# Minibinder design against an autophagy-related protein from Brachycera

Target sequence (possibly one domain of the protein): MMNSIDCYNTFIKTKHGKRDVNANNFNSLYATSDKGYQKTDEACAIRLRFPTKIPIIVDRYAREYELPYLNKRKFLVPQEITMAQFLLIIRNRLNISHNKALFLLVNNRTLVPMSKSITEVYEQHRSDDGFLYMTYTSQEVFG

Starting binder: MKLSEKDKEKIAELILIMIEAQKKLSKILKKPGYKVIRVIYGNFDKNGNLKKIVGSLFPIKRDGKSEEELIEIAIEKMQELLKKQ

Backbone model:
Amino acid sequence: MMNSIDCYNTFIKTKHGKRDVNANNFNSLYATSDKGYQKTDEACAIRLRFPTKIPIIVDRYAREYELPYLNKRKFLVPQEITMAQFLLIIRNRLNISHNKALFLLVNNRTLVPMSKSITEVYEQHRSDDGFLYMTYTSQEVFG
Amino acid sequence: MKLSEKDKEKIAELILIMIEAQKKLSKILKKPGYKVIRVIYGNFDKNGNLKKIVGSLFPIKRDGKSEEELIEIAIEKMQELLKKQ
């Protein structure tokens, strides 16, 4: 679990940083535009306020044309649930027949094992902005 | 670094306060023709102990420049601020 210092330090990334050759010092610089830091600040605040929840953004696959759009794309889910349980949550929100095909892709390309916990998926696949991104589709569009 | 649970709670509270303050400041600094760039400078000793963190928001005139160019300008401004220390 990311603690408070790690949360803020996650936003300190060397883009144009200098390393001080003095053995006693490290220097790092991170610069980003308002959209970038607003997103990272949102994710950081969520993680600090709700440390047992995972912030997920779910979008419809760009070439999907059968499944409906979700009315909300941001989800805050318990960290211990599995991908299978999250898939069921999405299916219920889409209000689609149980025999309709539904797949969740992580980072718009990767199908992960449905038995993995959301914690595991977040640690392995979260965006640099602190959100975990997923897309839903009725089609088998594997990599 | 070892932090007590009380220290961890205090640090989290301070980070949340900083985030809210930066949100308000960004809103004030946002104006037409400008892009607000956040620059964070961190300094750590060889043992990983935090020595200094400085964060600032820089409103940079777009003036036909790419986002990468605006970011470089903001970094230069931060470096100048740090030299005045």
């Amino acid at each position: 679990m990311m603690n408070s210092i790690d949360c803020y330090n996650t936003f300190i990334k060397t883009k144009h940083g200098k390393r001080d050759v003095n053995a006693n010092n490290f220097n790092s610089l991170y610069a980003t535009s308002d959209k970038g830091y607003q997103k990272t600040d949102e994710a950081c605040a969520i993680r600090l306020r709700f440390p047992t929840k995972i912030p997920i953004i779910v979008d419809r696959y760009a070439r999907e044309y059968e499944l409906p759009y979700l009315n909300k794309r941001k989800f805050l889910v318990p960290q211990e649930i599995t991908m299978a349980q999250f898939l069921l949550i999405i299916r219920n929100r889409l209000n689609i027949s149980h025999n309709k095909a539904l797949f969740l892709l992580v980072n718009n390309r990767t199908l992960v094992p449905m038995s993995k916990s959301i914690t595991e998926v977040y640690e392995q696949h979260r965006s640099d902005d602190g959100f975990l991104y997923m897309t839903y589709t009725s089609q088998e569009v594997f990599g | 670094m070892k932090l007590s649970e009380k220290d961890k709670e205090k640090i989290a509270e301070l980070i949340l306060i900083m985030i809210e303050a930066q949100k308000k400041l960004s809103k004030i600094l946002k104006k037409p023709g400008y892009k607000v760039i956040r620059v964070i400078y961190g300094n750590f000793d060889k043992n990983g102990n935090l020595k200094k963190i400085v964060g600032s928001l820089f409103p940079i005139k777009r003036d036909g420049k790419s986002e990468e160019e605006l970011i470089e300008i903001a970094i230069e401004k931060m470096q100048e601020l740090l030299k005045k220390q």

All structures here are predicted, and all binding outcomes are computed from them rather than measured.

## The first strand and peripheral positions

The first variant changes binder Lys35 to Ser and Gly42 to Met, and is predicted to engage the target more strongly than the starting design. It becomes the parent sequence, the best design so far, on which further substitutions are made.

Both positions lie on the binder's first strand. Lys35 rests against target Ser33, whereas Ser35 only grazes target Asp34. Met42 keeps glycine's backbone hydrogen bond to target Ser28 and adds a flexible hydrophobic side chain. The binder also shifts: its Leu3 moves from target Ile5 to Tyr8, and its Ile15 from target Tyr8 and Leu48 to Phe11. Neither substitution can be credited alone.

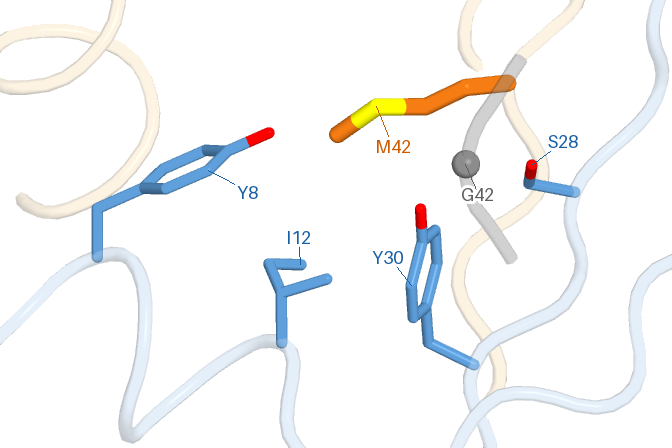
Gly42 to Met near target Tyr8, Ile12, Ser28 and Tyr30, with the old residue gray, the new one orange and the target's residues blue. Throughout, dashed lines are the polar contacts of just the one model drawn; only those that persist from model to model count as bonds in the text.

For Met1 to Asn with Gln79 to Asn, the predicted outcome against the parent sequence is a wash, and neither is kept. Binder position 1 has no stable contact in either form. On the second helix, Gln79 lies against target Leu29, which the shorter Asn hardly reaches, so that contact seems to matter little.

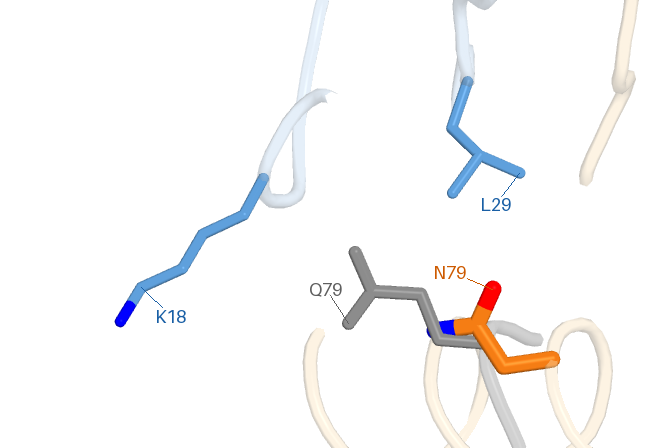
Gln79 to Asn, with target Lys18 and Leu29.

Ile53 to Leu produces tighter predicted binding and joins the parent sequence. Neither residue at this second-strand position touches the target consistently. New contacts appear elsewhere: binder Leu16 with target Glu42, binder Met42 with target Ser28, and binder Phe44 with target Ile12. Moving the side chain's branch point may adjust the binder's internal packing and thus how it presents these residues.

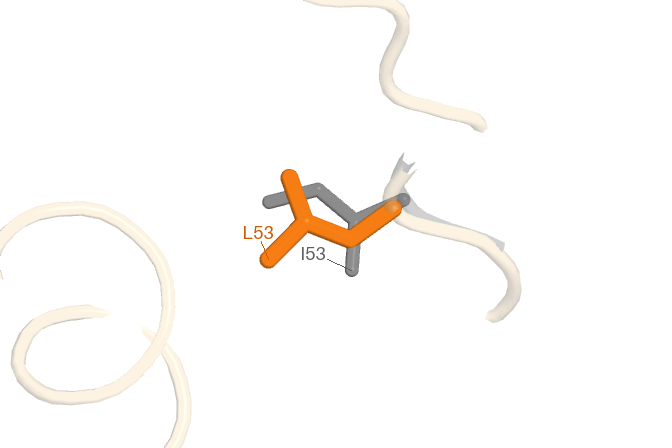
Ile53 to Leu, with the old binder laid onto the new pose and no target residue close enough to draw.

Glu20 to Lys together with Tyr41 to Gln makes no real difference to predicted complex formation, and the parent sequence stands. On the first helix, Lys20 removes a like-charge approach to target Glu42 but forms no lasting contact. On the strand, Gln41 still meets target Leu29 but lacks the tyrosine's hydrogen bond and packing with target Asn27. The effects may cancel, or both may be small.

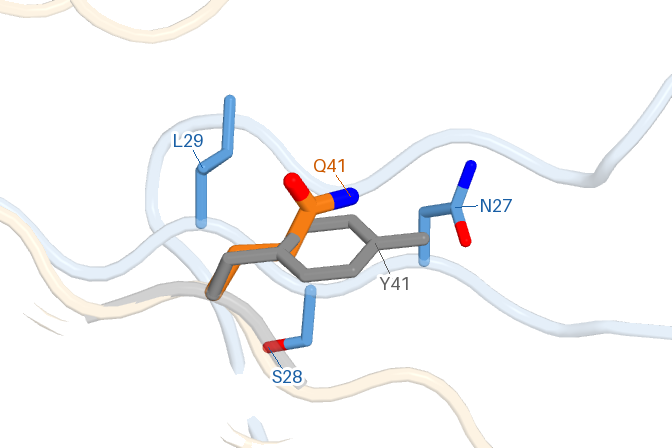
Tyr41 to Gln, with target Asn27, Ser28 and Leu29.

The Leu3 to Ile variant is expected to engage the target about as strongly as the parent sequence and is not adopted. This N-terminal loop residue trades target Tyr8 for Ile12, while binder Lys8 takes up contact with Tyr8. Either aliphatic side chain apparently suits this hydrophobic patch.

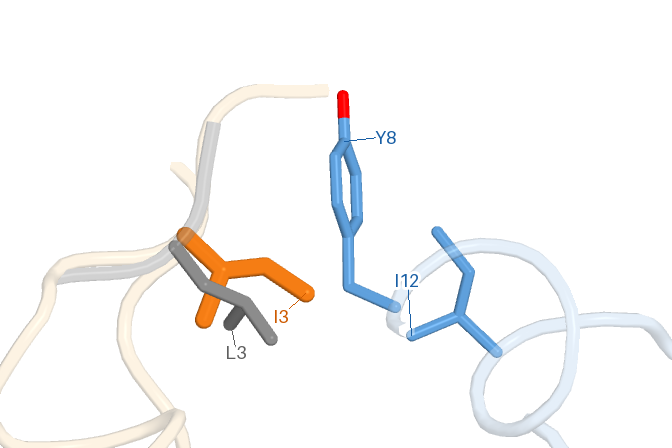
Leu3 to Ile, with target Tyr8 and Ile12.

## The strand pairing and its surroundings

The computed outcome for Arg38 to Phe is a large loss, so the parent sequence is retained. Binder Arg38 pairs its backbone with target Thr32, packs against that residue and forms a salt bridge with target Asp41. The variant cannot be placed on the target with confidence. A rigid, uncharged ring cannot replace the salt bridge, which probably helps anchor the strand.

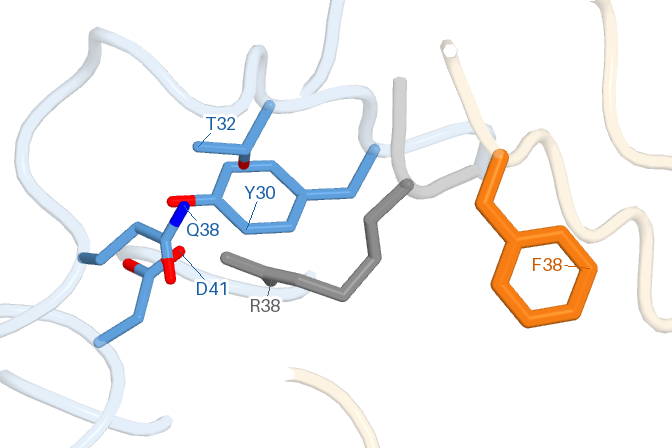
Arg38 to Phe, laid onto the parent's pose, with target Tyr30, Thr32, Gln38 and Asp41.

Met42 to Leu gives looser modelled binding than the parent sequence and is dropped. Leucine keeps the backbone bond to target Ser28 and the contact with target Ile12, but no longer packs against Ser28. Binder Phe44 also loses target Ile12. The longer, unbranched methionine likely fits better between the target's strand and helix.

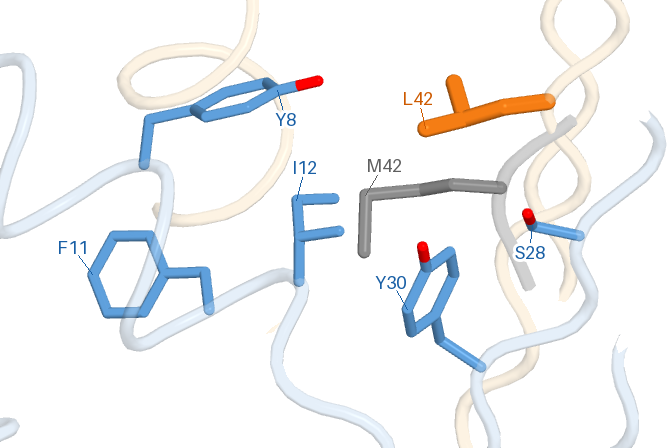
Met42 to Leu, with target Tyr8, Phe11, Ile12, Ser28 and Tyr30.

Combining Asp45 to Phe with Ile75 to Gln sharply weakens the predicted complex, and both are discarded. In the parent sequence, loop residue Asp45 just brushes target Asn24 and Asn25, while Ile75 on the second helix sits against target His16 and Ala31. The variant has no reliable pose. An exposed aromatic ring in the loop or a polar amide at a packing site could each be responsible.

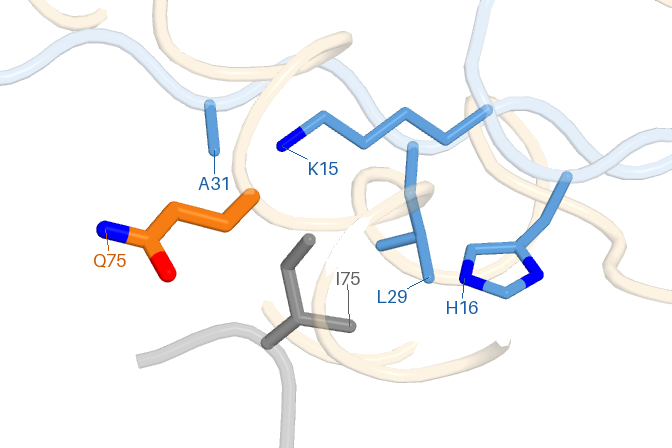
Ile75 to Gln, laid onto the parent's pose, with target Lys15, His16, Leu29 and Ala31.

The Val39 to Ala variant is predicted to bind far less strongly than the parent sequence and is set aside. Binder Val39 packs against target Ala31 in the middle of the paired strands, and with alanine no dependable complex emerges. Valine's branched hydrophobic side chain probably both fills this space and favors the extended backbone needed for pairing.

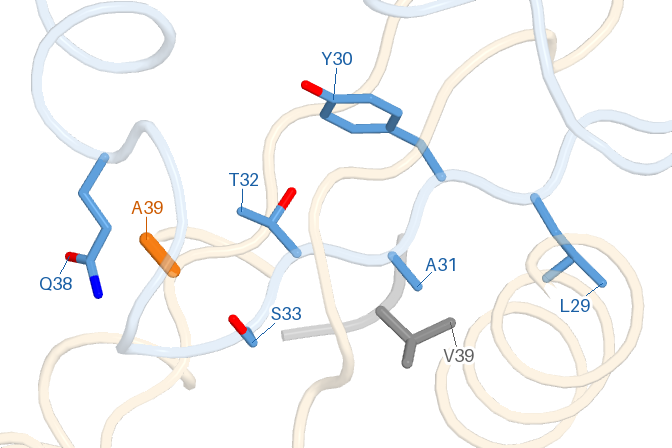
Val39 to Ala, laid onto the parent's pose, with target Leu29, Tyr30, Ala31, Thr32, Ser33 and Gln38.

For Lys46 to Tyr, the predicted result is a heavy loss, leaving the parent sequence unchanged. Lys46, in the loop after the first strand, packs against target Asn24 and shares a backbone hydrogen bond with it. The variant's placement is uncertain. Tyrosine could in principle make the same backbone bond, so the contacts do not readily explain so large an effect.

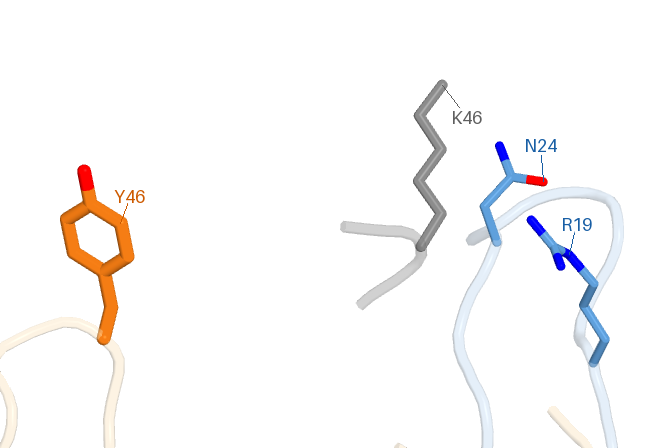
Lys46 to Tyr, laid onto the parent's pose, with target Arg19 and Asn24.

Ser35 to Pro yields much looser computed binding and is not kept. Binder Ser35 has only marginal contact with target Asp34, yet the variant lacks a convincing pose. The cause is plausibly in the backbone: proline has no amide hydrogen and restricts the chain right beside binder Val36, which pairs with target Asp34.

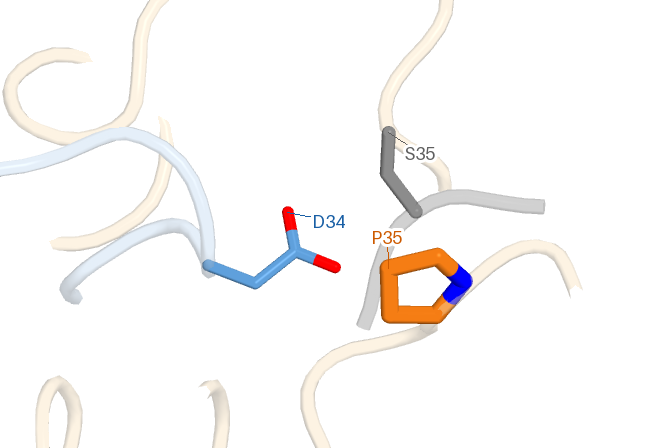
Ser35 to Pro, laid onto the parent's pose, with target Asp34.

## The helices

Ile75 to Val improves predicted complex formation and enters the parent sequence. Where isoleucine meets target His16 and Ala31, valine meets target Leu29. The side chain stays hydrophobic but is one carbon smaller, which may let the second helix settle more comfortably against the target's strand.

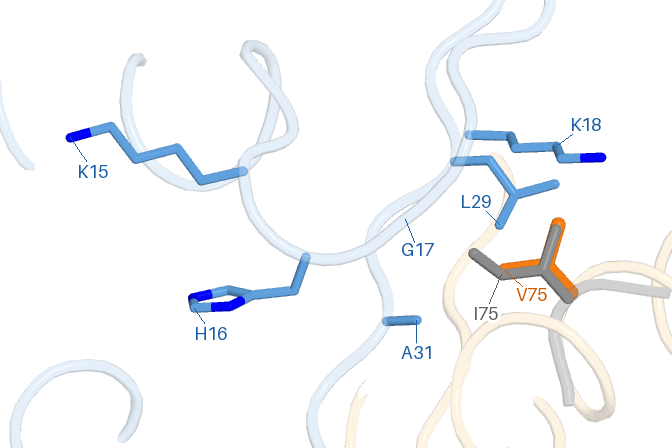
Ile75 to Val, with target Lys15, His16, Gly17, Lys18, Leu29 and Ala31.

The variant carrying Ile15 to Phe and Val39 to Thr is expected to engage the target much more weakly than the parent sequence and is rejected. Binder Ile15, on the first helix, lies against target Phe11 and Ala45, and Val39 now covers target Leu29 and Ala31. No trustworthy pose is found for the variant. Phenylalanine may crowd its site, and threonine brings a hydroxyl to a nonpolar contact. The latter would fit the sensitivity seen with Ala39, but the two effects cannot be separated.

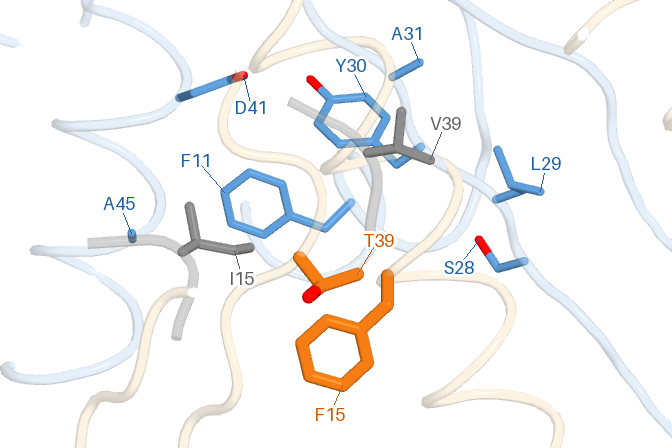
Ile15 to Phe and Val39 to Thr, laid onto the parent's pose, with target Phe11, Ser28, Leu29, Tyr30, Ala31, Asp41 and Ala45.

The modelled outcome for Gln22 to Leu is a loss, and the parent sequence stays. From the first helix, Gln22 hydrogen-bonds to the backbone of target Thr32 and rests against target Asp34. Leucine cannot form that bond and holds no stable contact. The binder shifts, gaining contacts with target Cys44 and Leu48 but losing others with Tyr8, Ala45 and Arg49. The glutamine's amide likely helps position the helix.

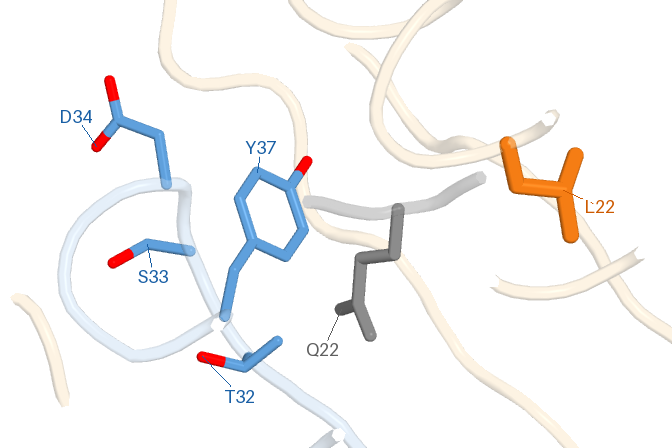
Gln22 to Leu, with target Thr32, Ser33, Asp34 and Tyr37.

Ile15 to Leu with Val75 to Leu produces looser predicted binding, and neither is carried forward. Leu15 keeps the contacts with target Phe11 and Ala45, and Leu75 adds target His16 and Ala31 to Leu29, while binder Leu16 loses target Ile46. Touching more residues need not mean fitting better. Extra bulk at position 75 is a possible cause, in line with valine outperforming isoleucine, but Leu15 may also contribute.

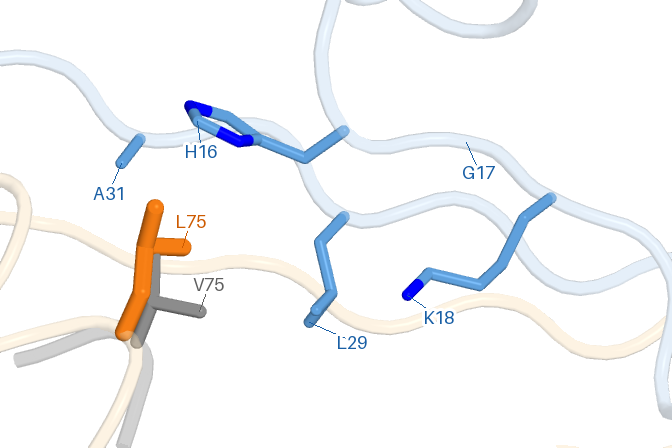
Val75 to Leu, with target His16, Gly17, Lys18, Leu29 and Ala31.

Ala12 to Gly strengthens the predicted complex and is added to the parent sequence. Alanine's methyl group, on the first helix, presses against target Ala45, Leu48 and Arg49, which glycine scarcely touches. Instead, binder Ile11 gains target Leu48 and binder Leu16 gains target Arg49. Although glycine usually destabilizes helices, here it may let the binder and target helices approach more closely.

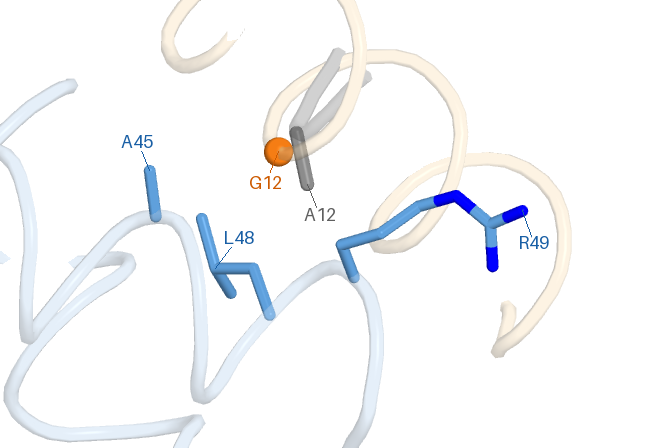
Ala12 to Gly, with target Ala45, Leu48 and Arg49.

## The resulting design

The best design carries Ala12 to Gly, Lys35 to Ser, Gly42 to Met, Ile53 to Leu and Ile75 to Val. It is predicted to bind far better than the starting binder, with a confidently modelled interface.

Final binder: MKLSEKDKEKIGELILIMIEAQKKLSKILKKPGYSVIRVIYMNFDKNGNLKKLVGSLFPIKRDGKSEEELIEIAVEKMQELLKKQ

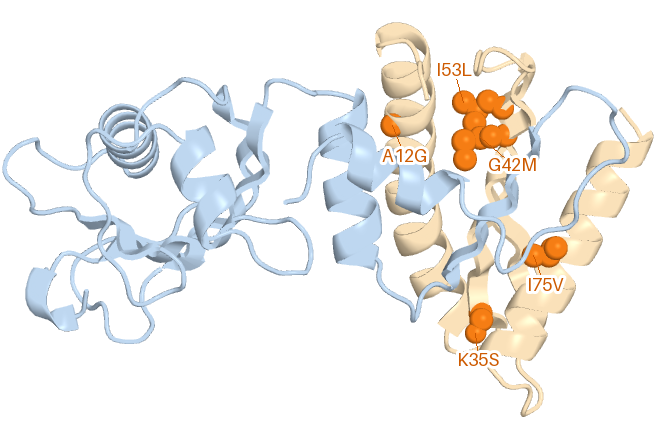
The final complex, with the target pale blue, the binder pale orange and side chains that differ from the start as orange spheres.

## What the target wants from a binder

The predictions favor a binder strand that pairs along target Phe26 to Asp34. On that strand, they favor arginine at position 38 for target Asp41, valine at 39 over target Ala31, and methionine at 42, which joins Phe44 against the hydrophobic patch of target Tyr8, Phe11 and Ile12. Lys46 continues the backbone bonding to target Asn24.

On the binder's first helix, Ile11, Ile15 and Leu16 provide aliphatic packing against target Ala45, Ile46, Leu48 and Arg49, and the models prefer glycine to alanine at position 12. Gln22 supplies a side-chain amide for the backbone of target Thr32, while Glu13 and Lys23 form salt bridges with target Arg49 and Glu42. Valine is the favored residue at 75 on the second helix, and leucine at 53 appears to help indirectly.

The predictions disfavor proline at binder position 35, aromatic rings at 38 and 46, alanine at 39, and leucine at 22 or 42. Phe15, Leu15, Thr39, Phe45, Gln75 and Leu75 also merit caution, though each appears only alongside another substitution. Positions 1, 3, 20, 41 and 79 seem tolerant of the changes tried.